The target is an ESAT-6-like protein from Bacillus, possibly a single domain of it: MTEIKIRPEDLERISNNFNNAAAEAQSQVNRLEGDIKSLDGQWAGSTQAKFRGEFENSKQKMQQYIPILEGISRDLKRIAEKFRSTDNTY

The starting binder is an antibody Fv: VH: QVQLQQWGAGLLKPSETLSLTCAVYGGSLGFYGVSWIRQPPGKGLEWIGEISLSGVSSYNPSLKSRVTISVDTSKNQFSLKLSSVTAADTAVYYCARFIHYLQKYFFDNWGQGTLVTVSS VL: DVVMTQSPLSLPVTPGEPASISCRSSQSLVDDKGYNRLDWYLQKPGQSPQLLIYLASNRFSGVPDRFSGSGSGTDFTLKISRVEAEDVGVYYCMQSVQLELTFGQGTKVEIK

Structure prediction before any mutation:
Amino acid sequence: MTEIKIRPEDLERISNNFNNAAAEAQSQVNRLEGDIKSLDGQWAGSTQAKFRGEFENSKQKMQQYIPILEGISRDLKRIAEKFRSTDNTY
Amino acid sequence: QVQLQQWGAGLLKPSETLSLTCAVYGGSLGFYGVSWIRQPPGKGLEWIGEISLSGVSSYNPSLKSRVTISVDTSKNQFSLKLSSVTAADTAVYYCARFIHYLQKYFFDNWGQGTLVTVSS
Amino acid sequence: DVVMTQSPLSLPVTPGEPASISCRSSQSLVDDKGYNRLDWYLQKPGQSPQLLIYLASNRFSGVPDRFSGSGSGTDFTLKISRVEAEDVGVYYCMQSVQLELTFGQGTKVEIK
Repeated sequence: MTEIKIRPEDLERISNNFNNAAAEAQSQVNRLEGDIKSLDGQWAGSTQAKFRGEFENSKQKMQQYIPILEGISRDLKRIAEKFRSTDNTY
Repeated sequence: QVQLQQWGAGLLKPSETLSLTCAVYGGSLGFYGVSWIRQPPGKGLEWIGEISLSGVSSYNPSLKSRVTISVDTSKNQFSLKLSSVTAADTAVYYCARFIHYLQKYFFDNWGQGTLVTVSS
Repeated sequence: DVVMTQSPLSLPVTPGEPASISCRSSQSLVDDKGYNRLDWYLQKPGQSPQLLIYLASNRFSGVPDRFSGSGSGTDFTLKISRVEAEDVGVYYCMQSVQLELTFGQGTKVEIK
């Protein structure tokens, strides 16, 4: 009996989980941005400007995080393909 | 504004190793790796391979045995090595940044191209 | 691998007239989330390729409205509603449904 080894299908499943997490993160950013936008015309002045700046900074950080998740997802897919290629050498 | 600039030897003899470098400047790499693509004179585009910022590569199966792509993140540089060249490897070689953001997967920036000629 | 087939390979056009380029794939370009992973690039004479259309139908930033993409699955079309002199060059479709990226053969658009 050969030892159990990581299967390409398991790597692909985890890859999909990272890709789905990226999509969910973006969906959350979009919903929160919509909520903040619904406040347009209800307040103005220095407090509103500061809040908008802080929200934009937080959104930018989340948008930097999303491609990291997608990058991990793609790397897992590349690794899975490398394992398939080794298995196909028979 | 992000720019990709390439360099490397443009004239090779058969059996030599093609070696090209691509640098990203005018900004950061961000979170994206690079692909190498080639175009023989008067012909279409052929994807050679790619590497992520974590150093995980993927290669065109037809070239896989001869290709190595690497990254030096401290210099924002990517390299292509193609061993045992023949006249069939004569082409313009491009590096290009591959975007993977919001389910969009495309090349947003390309290097200027480097003509590599393999003589007889 | 996924084979991408373009037609026509050469397309002489008269300025102001429409142009249409077809791209077919050997397998579906629909990914597990329902996206059509088909992009269009233009390589103008002496230049590097530039992105025109992503995800089959979305114009990239700065691309004029006269360019439009359509199609799904295995059959895709790029249309130019009124060709201008600056639109000459070679058009490529590319698929990104698989890690191995593949391009069509290219369609050379030139002024008659």

The site is helical, comprising one stretch from Asn16 to Gln26 and another from Gln63 to Ser85 that is rich in charged side chains. Binder residues are labelled HC (heavy chain) or LC (light chain) and numbered sequentially along each chain; unlabelled residues belong to the target. All structures and binding effects described here are computed, and none has been measured. Each variant is compared with the parent sequence, the best design up to that point.

HC H100Y replaces a CDR-H3 histidine that lies against Glu70 and Arg74. The mutation is predicted to be neutral and is not retained. The tyrosine adds contact with Gly71 and a hydrogen bond to Arg78, but neighbouring HC Tyr101 loses its hold on Ile66 and its backbone bond to Glu70, so the changes may cancel.

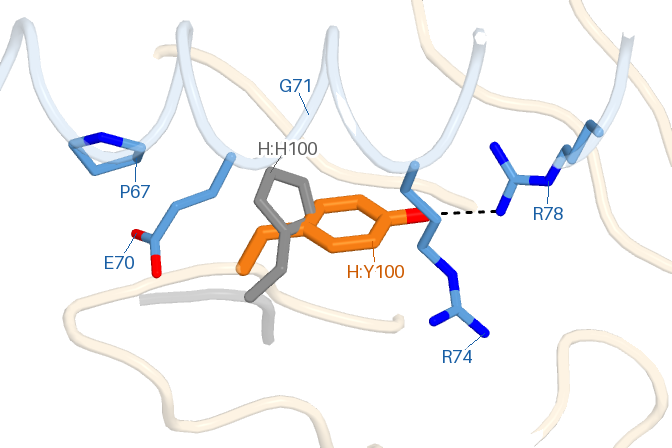
HC H100Y near Glu70, Gly71, Arg74 and Arg78, with the old side chain in gray, the new one in orange and target residues in blue. The close-ups each come from a single predicted structure, whose polar contacts are dashed; some don't hold up in repeat predictions, and the text doesn't count them.

In CDR-H2, HC V56H alters a valine resting on Asp75 and Arg78. Predicted affinity falls sharply, and the valine stays. The variant cannot be placed on the target with confidence, so its contacts offer no explanation.

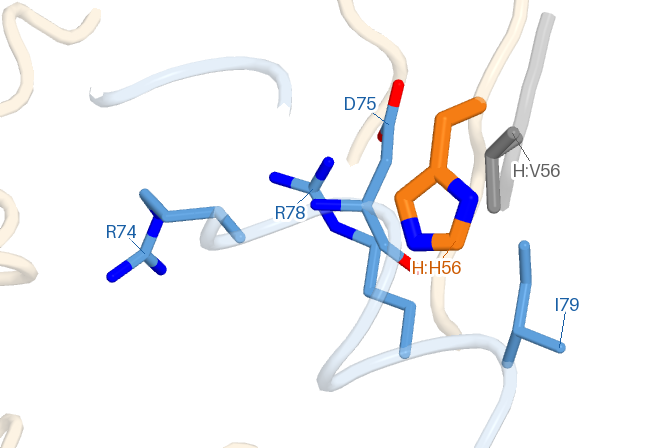
HC V56H, laid onto the parent's pose, beside Asp75, Arg78 and Ile79.

HC G33S/V56I changes the same valine together with a CDR-H1 glycine that has no stable target contact. Computed binding goes up, and this variant becomes the parent sequence. HC Ile56 reaches Ile79 as well as Asp75 and Arg78, HC Ser33 only grazes Arg78, and HC Ser54 gains a hydrogen bond to Asp75. Added hydrophobic contact is a plausible cause, although neither mutation is tested alone.

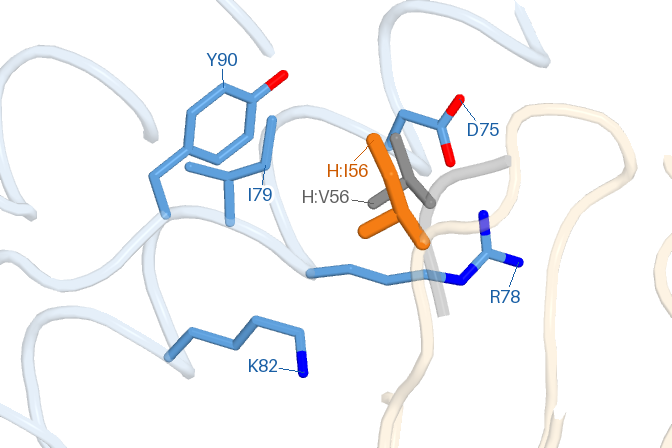
HC V56I with Asp75, Arg78, Ile79 and Lys82.

HC Phe98 in CDR-H3 lies against Arg74, and HC F98L removes its ring. The result is a large predicted loss, so phenylalanine is kept. Leucine makes no lasting target contact, and HC His100 and HC Phe31 also lose some packing. The ring may both suit the arginine's flat, charged group and support the surrounding loops.

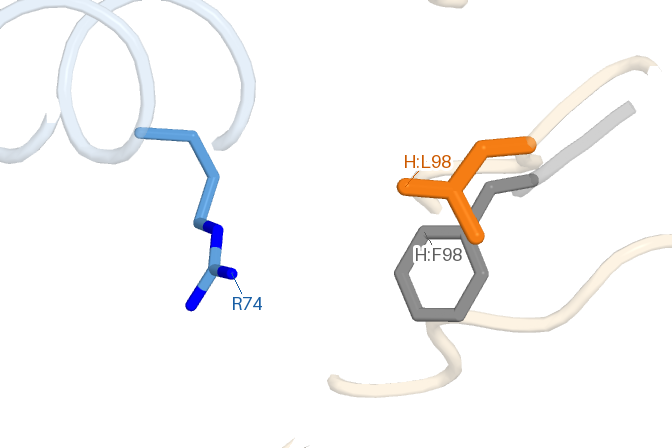
HC F98L beside Arg74.

HC H100I returns to the histidine, which now touches Glu70, Gly71 and Arg74. Predicted affinity increases, and the mutation is carried forward. Isoleucine touches only Glu70 and Arg74, so the gain does not come from a wider footprint. A compact nonpolar side chain may fit their aliphatic portions better than either the histidine or tyrosine ring.

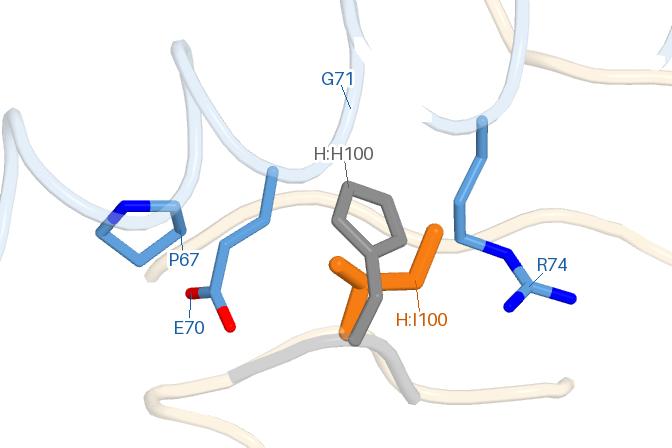
HC H100I among Pro67, Glu70, Gly71 and Arg74.

HC S57G removes a CDR-H2 serine that hydrogen-bonds to Lys82 through both backbone and side chain. Computed binding is essentially unchanged, and the parent stands. Glycine loses both bonds and merely brushes Arg78. Bonds to a flexible lysine probably contribute little when water can replace them.

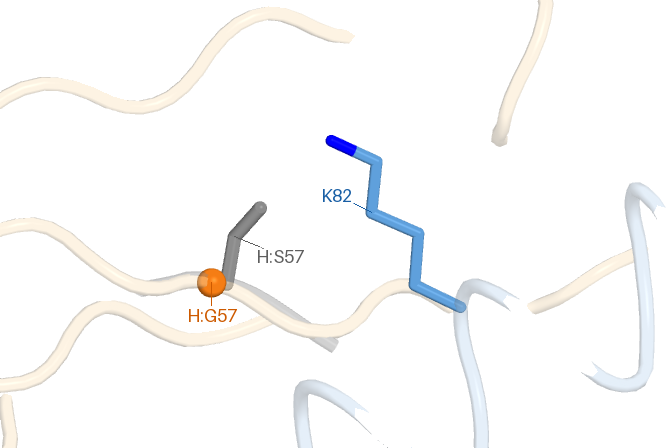
HC S57G next to Lys82.

HC F31S/Y101T shrinks two aromatic residues: the CDR-H1 phenylalanine on Pro67 and Ile68, and the CDR-H3 tyrosine, now resting on Pro67. The pair is predicted to be strongly deleterious and is discarded. Both replacements still touch Pro67, but position 31 loses Ile68 and HC Leu102 leaves Gln63 and Pro67. Thinner coverage of this nonpolar patch may be responsible, though the two effects cannot be separated.

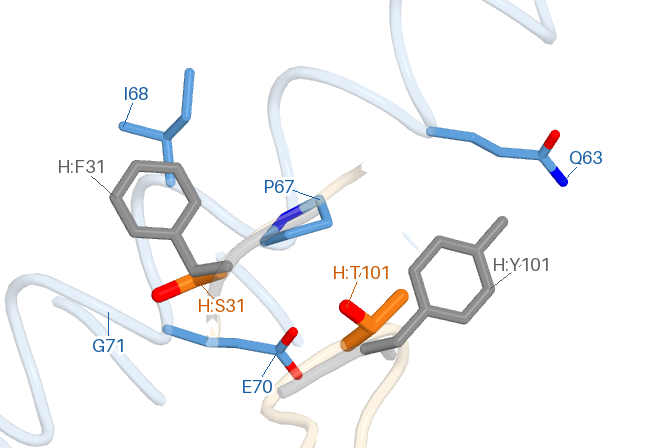
HC F31S/Y101T around Gln63, Pro67 and Ile68.

HC Tyr105 in CDR-H3 hydrogen-bonds to Asn19 and Glu70 and packs against the latter. With HC Y105R, computed binding goes down steeply, and the tyrosine is retained. The arginine loses these interactions and settles beside Arg74, where like charges probably repel. HC Leu102 also loses contact with Gln63, Ile66 and Pro67.

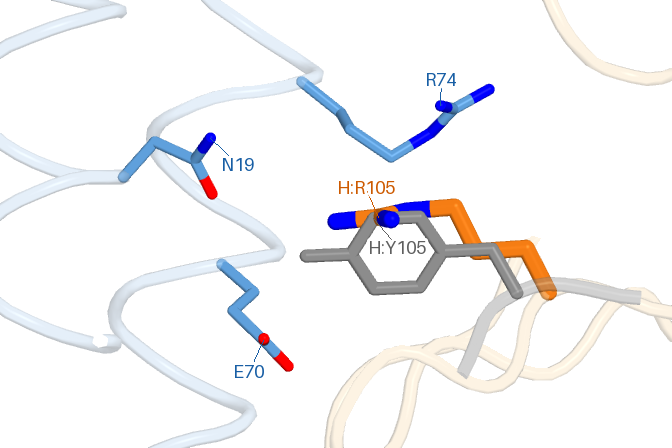
HC Y105R with Asn19, Glu70 and Arg74.

HC Y101R changes only the tyrosine covering Pro67. Predicted affinity decreases markedly, and the parent is kept. Arginine scarcely reaches Glu70 and forms no salt bridge, while both it and HC Leu102 lose Pro67. Aromatic rings stack well on proline, and the loss of that pairing could also underlie the threonine result.

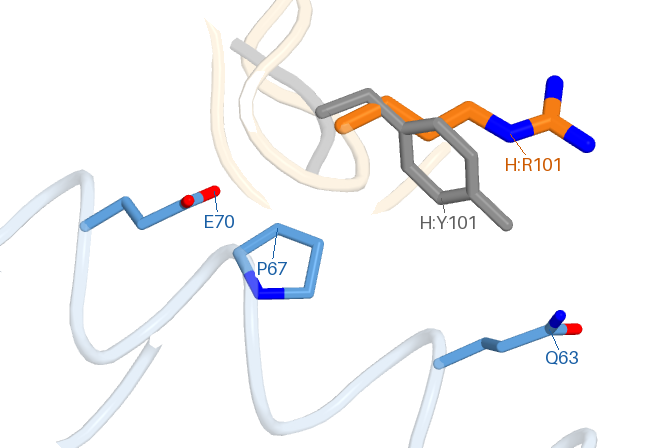
HC Y101R near Gln63, Pro67 and Glu70.

HC F31Q puts an amide in place of the ring on Pro67 and Ile68. This is predicted to be beneficial and enters the parent sequence. Glutamine touches the same residues, so the contacts do not explain the gain. It may be long enough to preserve packing, unlike serine, while offering a polar tip to solvent.

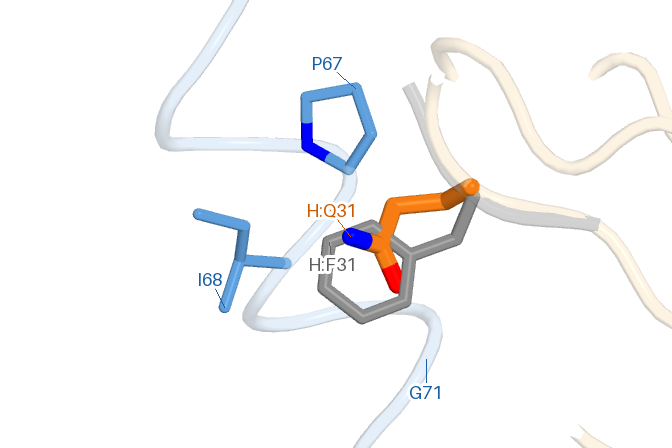
HC F31Q beside Pro67, Ile68 and Gly71.

In CDR-L3, LC L99Y enlarges a leucine lying against Lys77, Arg78 and Glu81. A predicted loss follows, and leucine remains. Tyrosine loses Lys77, and HC Glu50 and HC Ser58 no longer pack against Arg78. The ring may disturb the fit around that arginine, outweighing the contacts that HC Glu50 and HC Phe98 regain with Arg74.

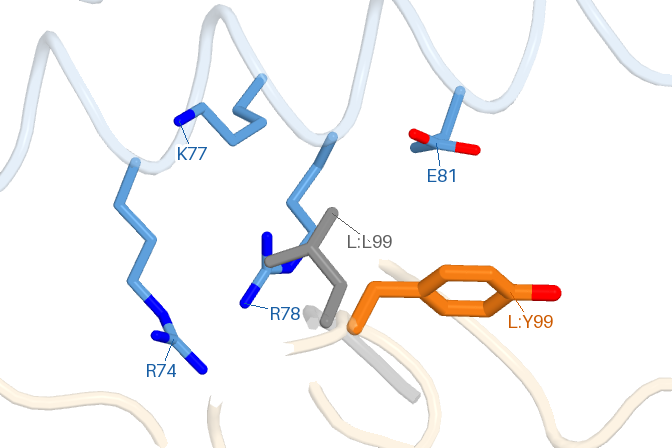
LC L99Y among Arg74, Lys77, Arg78 and Glu81.

HC I56H substitutes histidine for the isoleucine on Asp75, Arg78 and Ile79. Predicted affinity holds steady, and isoleucine is kept. Histidine preserves the same contacts. Its very different result in the starting design suggests that tolerance here depends on the rest of the binder, which has since changed at HC positions 31, 33 and 100.

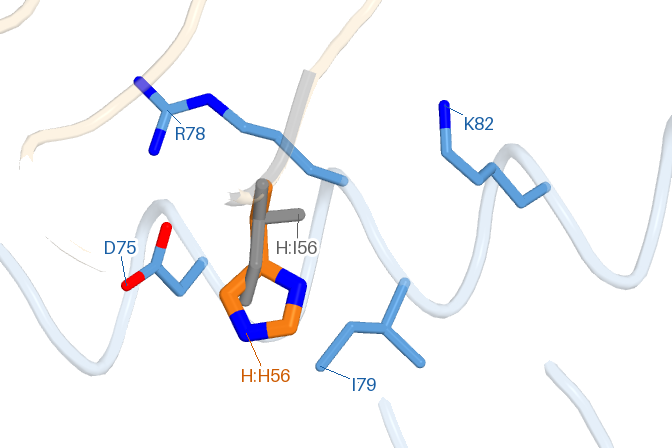
HC I56H with Asp75, Arg78 and Ile79.

HC Q31E/L102R introduces charges at the glutamine on Pro67 and Ile68 and at the CDR-H3 leucine spanning Gln26, Gln63, Ile66 and Pro67. Predicted affinity falls, and neither mutation is adopted. Glutamate keeps the glutamine's contacts, whereas arginine hydrogen-bonds to Gln26 but gives up Gln63, Ile66 and Pro67. The lost packing is a likely cause, although charge at position 31 may also be costly.

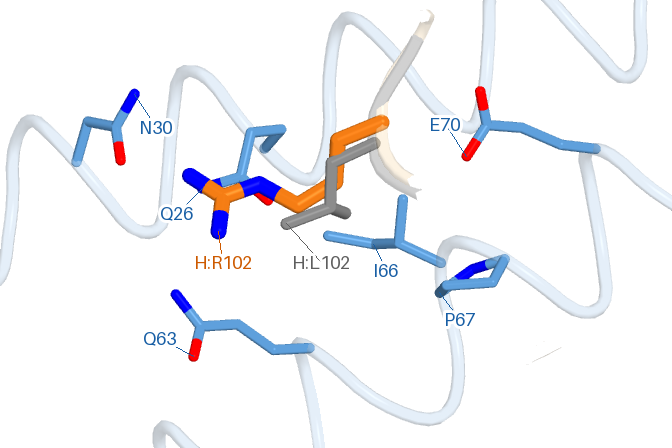
HC L102R near Gln26, Gln63, Ile66 and Pro67.

HC E50G/Q103Y alters the CDR-H2 glutamate that forms a salt bridge with Arg78, and the CDR-H3 glutamine that bonds to Asn19 and, through its backbone, to Glu70. The predicted loss is large, leaving the parent unchanged. No reliable bound arrangement emerges. Removal of the salt bridge, crowding by tyrosine, or both could be responsible.

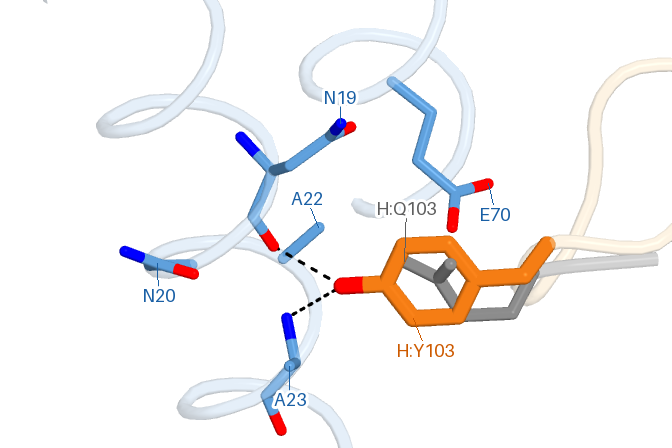
HC Q103Y with Asn19, Asn20, Ala23 and Glu70.

HC Ser52 in CDR-H2 hydrogen-bonds to Asp75, and HC S52Y places that hydroxyl on a much larger side chain. The mutation is predicted to be highly deleterious and is dropped. Tyrosine engages Arg74 instead, and the binder shifts, breaking hydrogen bonds to Glu81 and Lys82. The original arrangement probably lacks room for the ring.

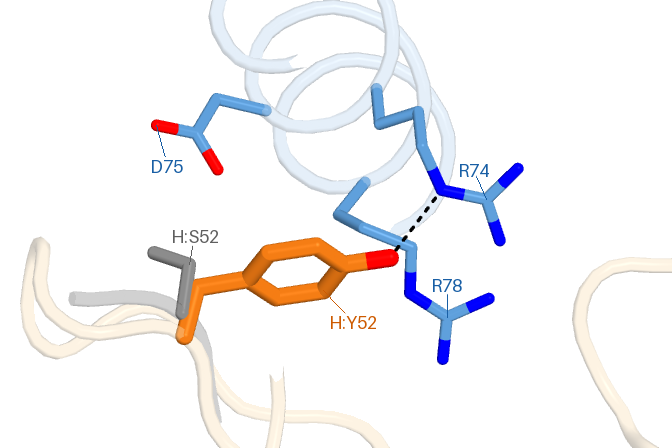
HC S52Y beside Arg74, Asp75 and Arg78.

HC I56L exchanges the isoleucine on Asp75, Arg78 and Ile79 for its isomer. The change is predicted to be neutral, so isoleucine stays. Leucine covers the same residues, suggesting, with the histidine result, that exact shape matters little in this parent.

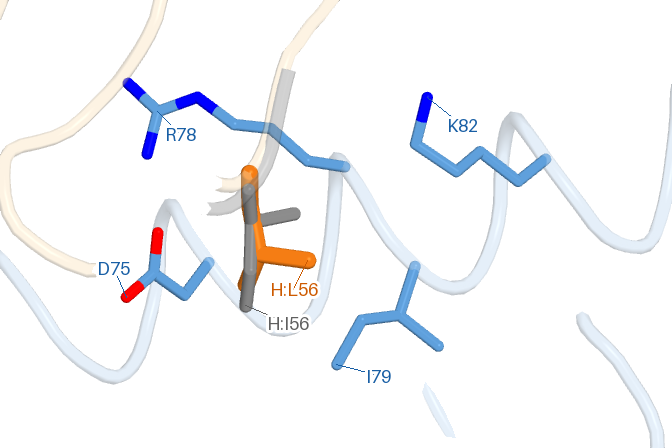
HC I56L with Asp75, Arg78 and Ile79.

LC D32T replaces a CDR-L1 aspartate that only skims Asn16 and Asn20. Computed binding hardly moves, and the mutation is not taken up. Threonine makes no persistent target contact, as fits a peripheral position.

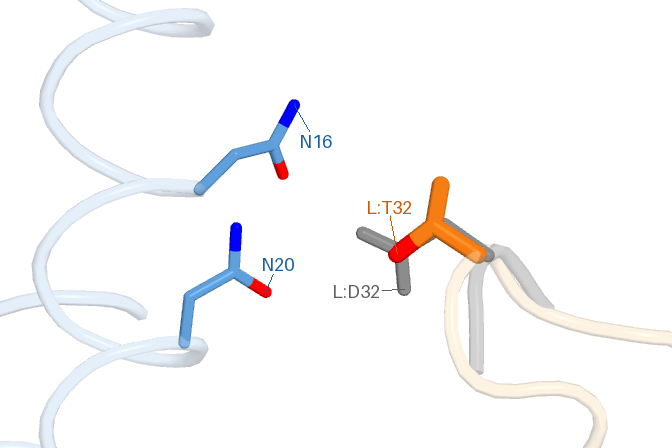
LC D32T near Asn16 and Asn20.

The best design overall carries HC F31Q/G33S/V56I/H100I, with a confidently modelled interface and a large predicted gain over the start: VH: QVQLQQWGAGLLKPSETLSLTCAVYGGSLGQYSVSWIRQPPGKGLEWIGEISLSGISSYNPSLKSRVTISVDTSKNQFSLKLSSVTAADTAVYYCARFIIYLQKYFFDNWGQGTLVTVSS VL: DVVMTQSPLSLPVTPGEPASISCRSSQSLVDDKGYNRLDWYLQKPGQSPQLLIYLASNRFSGVPDRFSGSGSGTDFTLKISRVEAEDVGVYYCMQSVQLELTFGQGTKVEIK

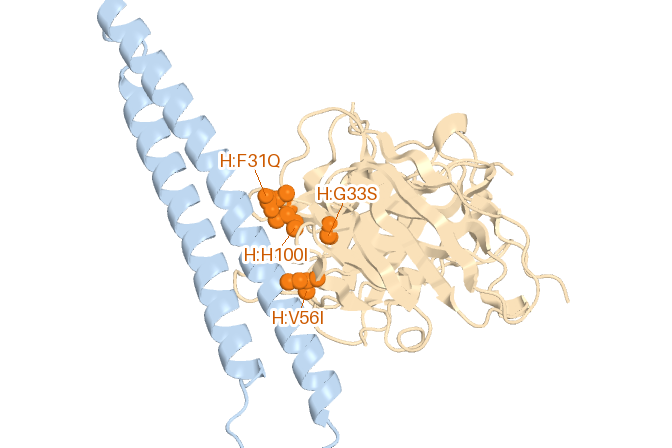
The final complex, with the target in pale blue, the binder in pale orange and side chains that differ from the start as orange spheres.

Against this target, the predictions favor close packing along the helix from Ile66 to Glu81, supported by polar partners. Around Pro67, they favor aromatic HC Tyr101, hydrophobic HC Leu102 and the long, uncharged HC Gln31. Around Glu70 and Arg74, the preferred residues are compact HC Ile100, hydrogen-bonding HC Tyr105 and aromatic HC Phe98, although the last does not contact the target in every model. Asp75 suits the small hydroxyl of HC Ser52, while Arg78 is flanked by LC Leu99 and by HC position 56, where isoleucine, leucine or histidine serves in the improved binder. HC Glu50 and HC Gln103 are best preserved as partners for Arg78 and Asn19, though they are tested only together. HC position 57 and LC position 32 appear more forgiving. The changes to avoid, by these predictions, are arginine in the stretch of CDR-H3 that faces Pro67 and Arg74, bulky rings at HC position 52 or LC position 99, and loss of the rings at HC positions 98, 101 and 105.